The target is a Big-1 domain-containing protein from Caldilineaceae, with this sequence: MVTIEVVGRDGRGITGADVQISWSNWTHSTGRTDRNGRVSWNVSGGAGTVYVEGSKVYDGSIWDTVRVHAG

The starting binder is a nanobody, numbered sequentially along its chain: QVQLVETGGGLVQAGGSLRLSCAASGNIFRIDQMGWYRQAPGKQRELVAAIKSDGSTHYADSVQGRFTISRDNAKNAVYLQMNSLTPEDTAVYFCNAFVQPESSPIRHRLYWGQGTQVTVSS

Predicted starting complex, target first:
Amino acid sequence: MVTIEVVGRDGRGITGADVQISWSNWTHSTGRTDRNGRVSWNVSGGAGTVYVEGSKVYDGSIWDTVRVHAG
Amino acid sequence: QVQLVETGGGLVQAGGSLRLSCAASGNIFRIDQMGWYRQAPGKQRELVAAIKSDGSTHYADSVQGRFTISRDNAKNAVYLQMNSLTPEDTAVYFCNAFVQPESSPIRHRLYWGQGTQVTVSS
Repeated sequence: MVTIEVVGRDGRGITGADVQISWSNWTHSTGRTDRNGRVSWNVSGGAGTVYVEGSKVYDGSIWDTVRVHAG
Repeated sequence: QVQLVETGGGLVQAGGSLRLSCAASGNIFRIDQMGWYRQAPGKQRELVAAIKSDGSTHYADSVQGRFTISRDNAKNAVYLQMNSLTPEDTAVYFCNAFVQPESSPIRHRLYWGQGTQVTVSS
């Protein structure tokens, strides 16, 4: 299971943000953050790129939980 | 807005062939990746094939050698040639596209079509 946590500049989770992952295995994960700024998928993880509200915010290894800042 | 429309589905006997087409229209600057997924009743949607703007391709192991994905960048279209079909290929086939919108080209958004039924009888 992979979780993305989206935080603002104050360190608080951002609710309702669109999150997309483009995986190196040619698949995508899409979702919207919950009240704690988190969204999860039942996927194995790996290399990928994270987009928040369509903007790239992270590129690299994505395992377990990755915290990203809204751009 | 971006719309994806799949065509070419239908009923075919085992051993037969079908060609699926998917055309994307609307707010499109560039499409990074187009792909075909399928979902059989009671199963999760699975990736069948994908193609990037540079022409590189990827196939699921179960279709390698039987299916061919191709892309027409001028038409924003993707095609799936399906040969040597078996009843296990029966599913609704969905097109998707990972798009950079014309209104905001640095952004990316994933769009899905509504699907086309492929039924392979024995």

Every structure and effect described here comes from computational prediction, not from measurement.

What R107G+R109T produces is much weaker predicted binding. Both swaps lie in the binder's CDR3 loop, where Arg107 hydrogen-bonds to the backbone of target Glu53 and rests against Gly54. Glycine only grazes these residues, and Thr109 loses the faint contact of Arg109 with target Gln20. Binder His108 and Leu110 also lose their backbone hydrogen bonds to Gln20, which suggests that the pair unsettles this whole stretch of the loop.

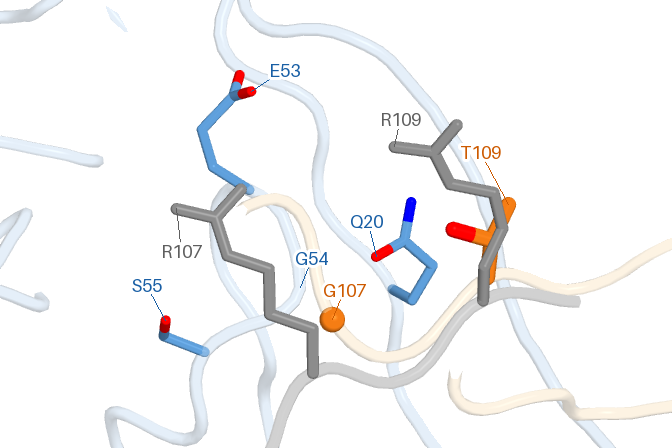
R107G+R109T near target Gln20, Glu53, Gly54 and Ser55, with old side chains gray, new ones orange and target residues blue. These views use one predicted model apiece and draw its polar contacts as dashes; some don't hold up in repeat predictions, and the text doesn't count them.

Calculations indicate that R107S+L110S, again made in the starting design, strongly disfavors complex formation. Ser107 gives up the hold on target Glu53 and Gly54, while Ser110 keeps neither leucine's packing against target His28 and Thr30 nor its backbone bond to Gln20. The interface shifts more widely, with binder Phe98 leaving target Ser22 and Tyr51 for Gln20. Two short polar side chains seem unable to keep CDR3 seated, though their separate costs are unknown.

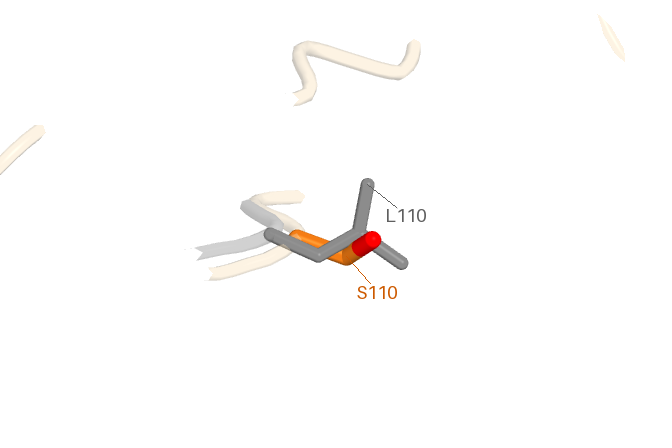
The L110S swap, with the old binder laid onto the new pose.

Introduced into CDR3, I106D+R109Y gives an improved predicted affinity. Where Arg109 only brushes target Gln20, Tyr109 lies against the loop residues Glu53 and Gly54 and hydrogen-bonds to the Glu53 backbone. Binder position 106 stays at the fringe of Gly54 with either side chain. A flat ring covering the exposed backbone around a glycine is a plausible source of the gain, although neither swap is tested alone. The pair becomes the baseline.

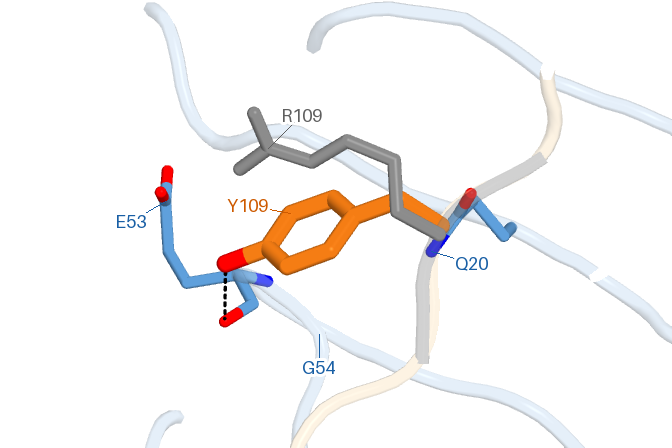
R109Y beside target Gln20, Glu53 and Gly54.

For the H108V variant, the computed affinity declines sharply. In the baseline, this CDR3 histidine leans on target Tyr51 while its backbone hydrogen-bonds to Gln20 and to the Gly54 backbone. With valine, the binder cannot be placed reliably, so there are no new contacts to examine. A short, branched side chain may be a poor substitute for a ring next to Tyr51.

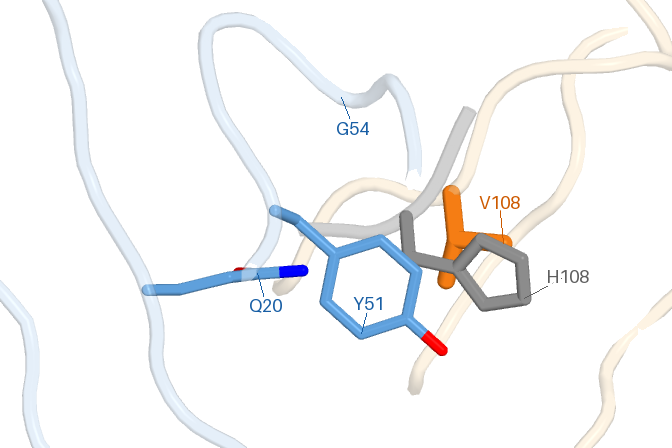
H108V with target Gln20, Tyr51 and Gly54.

What S56F+Y109F produces is essentially unaltered binding in the prediction. In CDR2, Phe56 remains as marginal to target Trp26 as the serine it replaces. In CDR3, Phe109 still covers target Glu53 and Gly54 but no longer hydrogen-bonds to the Glu53 backbone. This suggests that the ring matters more than the hydroxyl. Neither swap is carried forward.

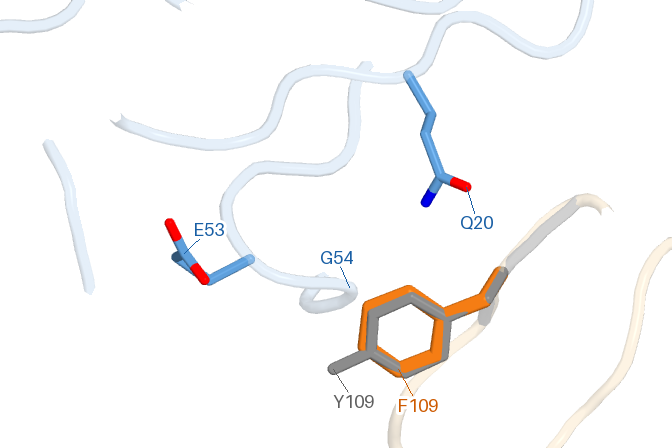
Y109F beside target Gln20, Glu53 and Gly54.

According to the calculations, Q33R+A50G strongly disfavors the complex. Gln33 in CDR1 hydrogen-bonds to the backbone of target Trp26, and Ala50 in CDR2 sits against the same residue. Arginine makes contact without the bond, and glycine scarcely reaches Trp26. Binder Tyr37 picks up a bond to that backbone, but binder Leu47 parts from target Thr27, and binder Phe98 from target Ser22 and His28. Adding bulk at one point while removing it at another probably disturbs the fit around the tryptophan.

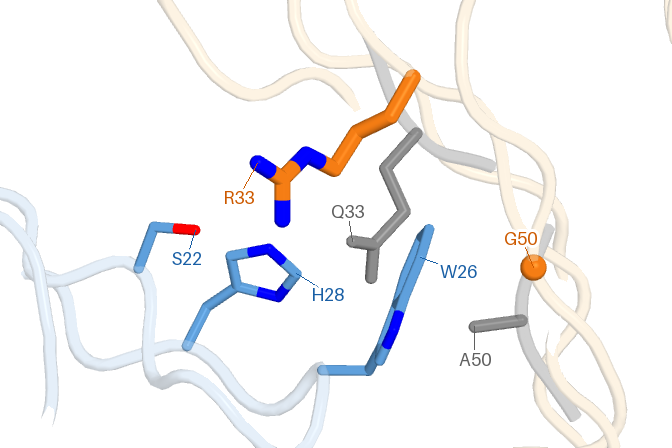
Q33R+A50G with target Ser22, Trp26 and His28.

Placed in the baseline, S56D+L110P gives a modelled affinity that is badly compromised. Ser56 in CDR2 only skirts target Trp26, whereas Leu110 in CDR3 contacts target His28 and Thr30 and bonds through its backbone to Gln20. No dependable arrangement of the complex emerges. The proline is the likelier cause because it replaces the more engaged residue, but this pair alone cannot establish that.

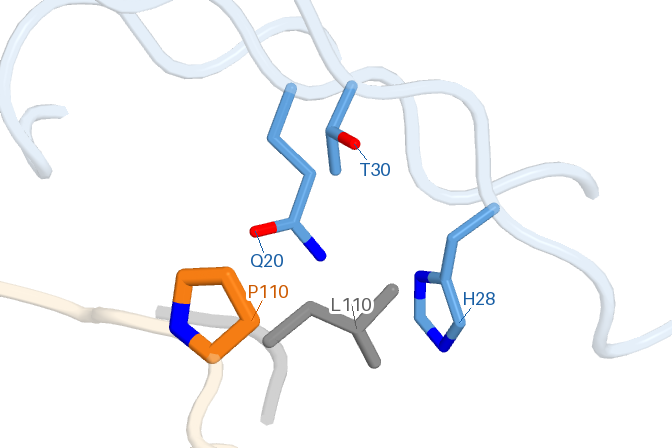
L110P with target Gln20, His28 and Thr30.

For L110P on its own, the predicted affinity also falls steeply, and the binder's placement is again uncertain. Proline is therefore sufficient for a large loss without any change at position 56. It has no backbone amide hydrogen to donate, restricts the shape of the chain and lacks leucine's reach, any of which could matter against the target strands bearing Gln20, His28 and Thr30.

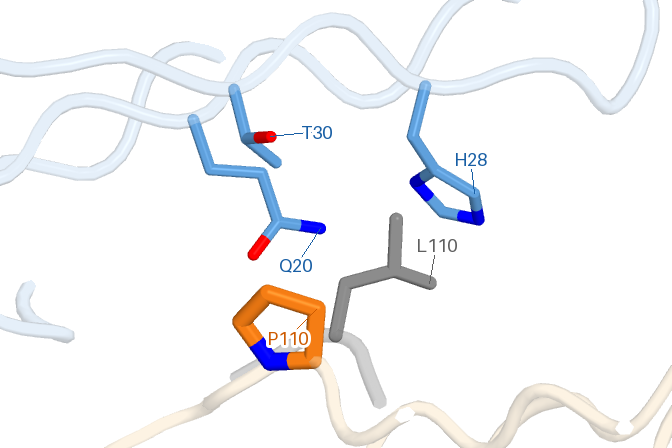
The single swap L110P near target Gln20, His28 and Thr30.

R107M leaves predicted binding about where it was. The baseline's Arg107 touches target Gly54 and hydrogen-bonds to both the Glu53 backbone and Ser55. Methionine makes neither bond but lies along Gly54 and Ser55. A positive charge thus appears dispensable at this CDR3 position when a long side chain maintains contact. The baseline keeps arginine.

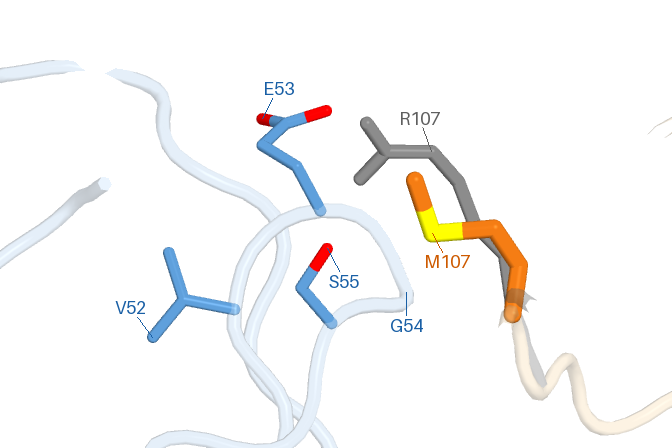
R107M beside target Val52, Glu53, Gly54 and Ser55.

Calculations find I51E roughly neutral toward complex formation. Although its CDR2 neighbors Ala50 and Lys52 both press against target Trp26, position 51 hardly meets it as either isoleucine or glutamate. Such slight involvement may explain why a large change in chemistry has so little effect on the interface. The swap is not retained.

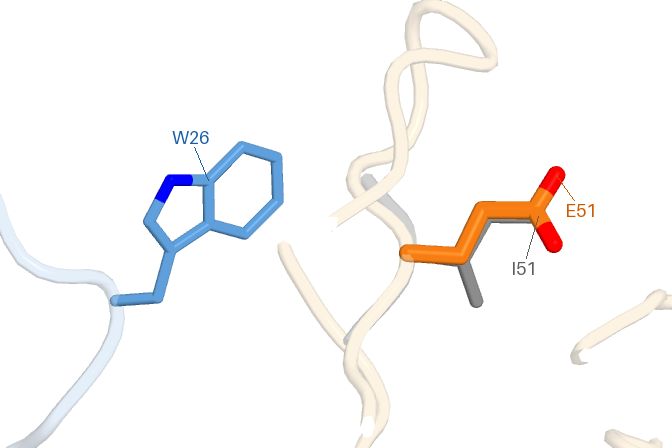
I51E near target Trp26.

Introduced into CDR3, H108D gives a reduced predicted affinity. Aspartate makes no lasting contact with the target, forfeiting histidine's packing against Tyr51 and its backbone bonds to Gln20 and Gly54. Neighboring binder Arg107 also lets go of target Glu53 and Gly54, and new contacts, such as binder Tyr109 with target Asp18, do not compensate. Together with the valine result, this suggests that a ring at 108 helps position the backbone for hydrogen bonding.

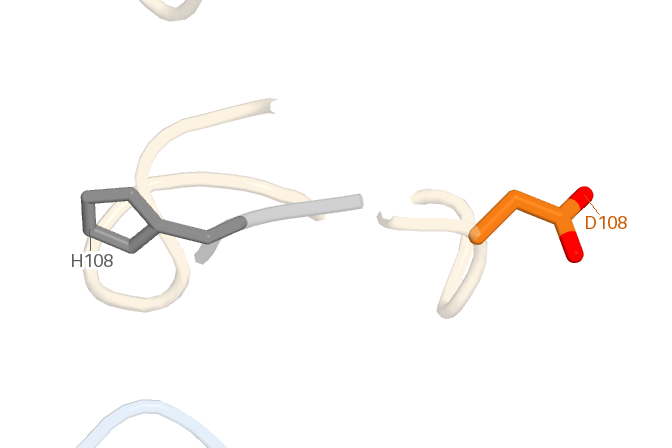
The H108D swap, with the old binder superimposed on the new pose.

For the R107K+H108Y variant, the computed affinity improves. Lys107 preserves the bond to the target's Glu53 backbone and the contact with Gly54. Tyr108, like histidine, meets target Tyr51 and makes backbone bonds to Gln20 and Gly54. No new contact explains the gain. The larger ring may fit better against Tyr51, but its share cannot be separated from that of lysine. Both swaps join the baseline.

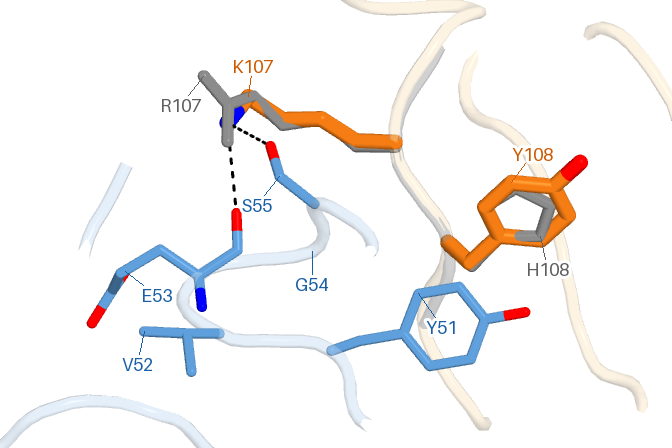
R107K+H108Y with target Tyr51, Val52, Glu53, Gly54 and Ser55.

What E102R produces is no appreciable change in modelled binding. Neither glutamate nor arginine at this CDR3 position stays in contact with the target, so the charge reversal presumably falls outside the recognition surface. The baseline keeps Glu102.

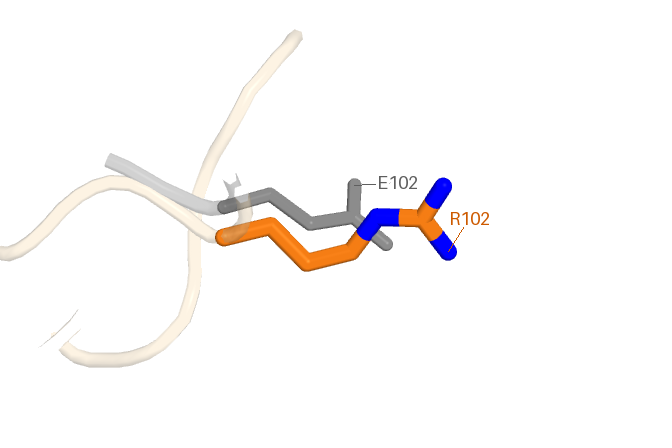
The E102R swap in the binder.

The calculations indicate that Y109W favors complex formation. Tryptophan gives up tyrosine's hydrogen bond to the target's Glu53 backbone, but still covers Glu53 and Gly54 and now extends to Asp18 on a target strand. As with phenylalanine, the bond seems expendable, and the broader surface of the indole ring probably supplies the gain. Trp109 enters the baseline.

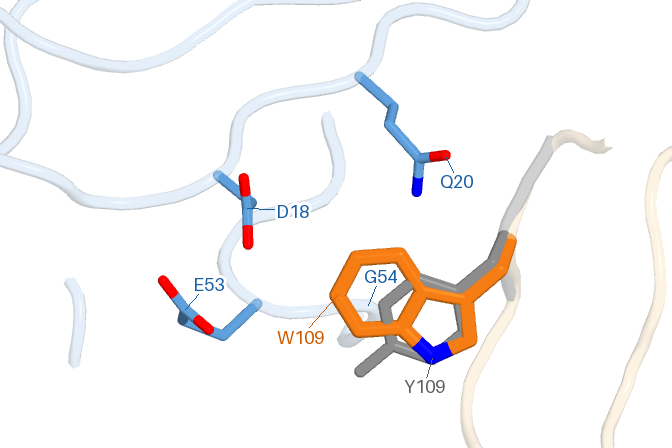
Y109W beside target Asp18, Gln20, Glu53 and Gly54.

Introduced near the start of CDR3, F98I gives a predicted affinity that is severely compromised. Phenylalanine spans the target strand residues Ser22, His28 and Tyr51, of which isoleucine reaches only His28. Binder Tyr108 also loses its backbone bond to target Gln20. Hydrophobic character alone appears insufficient here, and the breadth of a flat ring may be what lets one side chain bridge these residues.

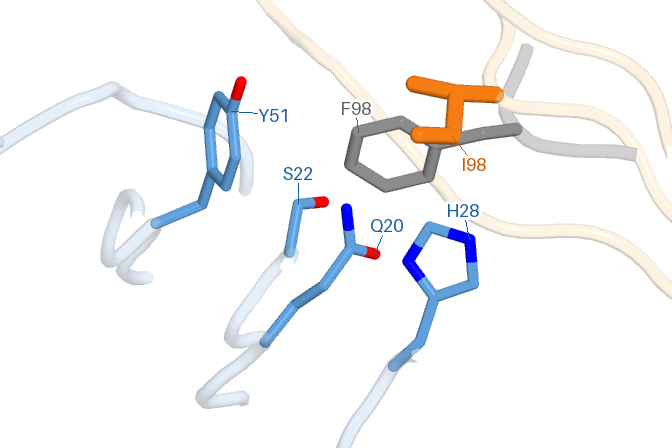
F98I with target Gln20, Ser22, His28 and Tyr51.

For the Q33I+W109R variant, the expected affinity declines greatly. Ile33 in CDR1 touches target Trp26 but lacks glutamine's hydrogen bond to its backbone. Arg109 in CDR3 forms salt bridges with target Asp18 and Glu53 and bonds to the Glu53 backbone, yet no longer covers Gly54. Exposed charge pairs compete with water and may not repay the lost bond and aromatic packing, though the loss cannot be assigned to either swap alone.

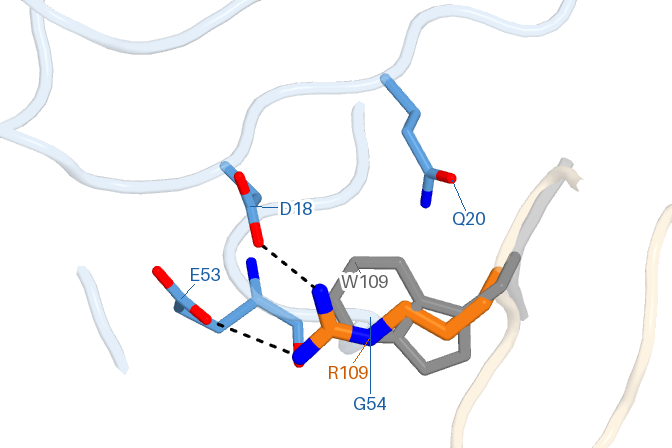
W109R beside target Asp18, Gln20, Glu53 and Gly54.

The best design carries I106D+R107K+H108Y+R109W and is predicted to bind far better than the starting nanobody: QVQLVETGGGLVQAGGSLRLSCAASGNIFRIDQMGWYRQAPGKQRELVAAIKSDGSTHYADSVQGRFTISRDNAKNAVYLQMNSLTPEDTAVYFCNAFVQPESSPDKYWLYWGQGTQVTVSS

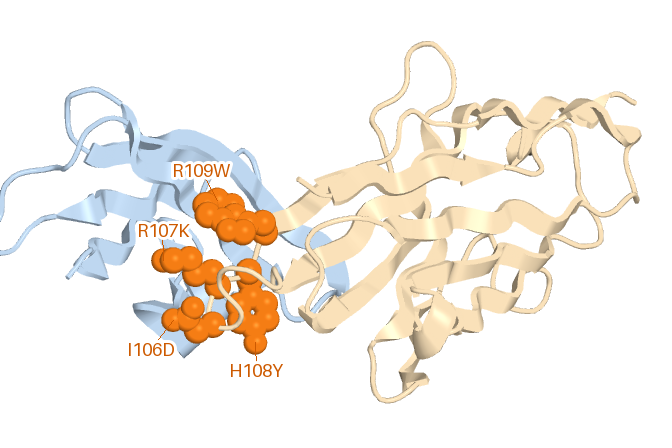
The final complex, with the target pale blue, the binder pale orange and the side chains that differ from the start as orange spheres.

For this target, the predictions favor a binder that engages two neighboring regions. One is the target's Trp26, surrounded by binder Leu47, Ala50, Lys52 and His58, with Gln33 hydrogen-bonding to its backbone. Keeping glutamine at 33 and alanine at 50 is the safer choice, although both are changed only in paired swaps.

The other is the target's strand surface and its Glu53–Gly54 loop, engaged by CDR3. Here the predictions favor phenylalanine at 98 to span target Ser22, His28 and Tyr51, and a long side chain such as lysine, arginine or methionine at 107. They prefer a ring at 108 against target Tyr51, with tyrosine in the best design, and a broad aromatic at 109, where tryptophan does best. Leucine at 110 covers target His28 and Thr30 and, like residue 108, bonds through its backbone to target Gln20.

The predictions disfavor proline at 110, valine or aspartate at 108, isoleucine at 98, and the combinations that shorten 107 to glycine or serine. Salt bridges at 109 offer no assurance of improvement, and the swaps at binder positions 51, 56 and 102 show no benefit. The favored designs add aromatic surface while preserving the backbone hydrogen bonds of CDR3.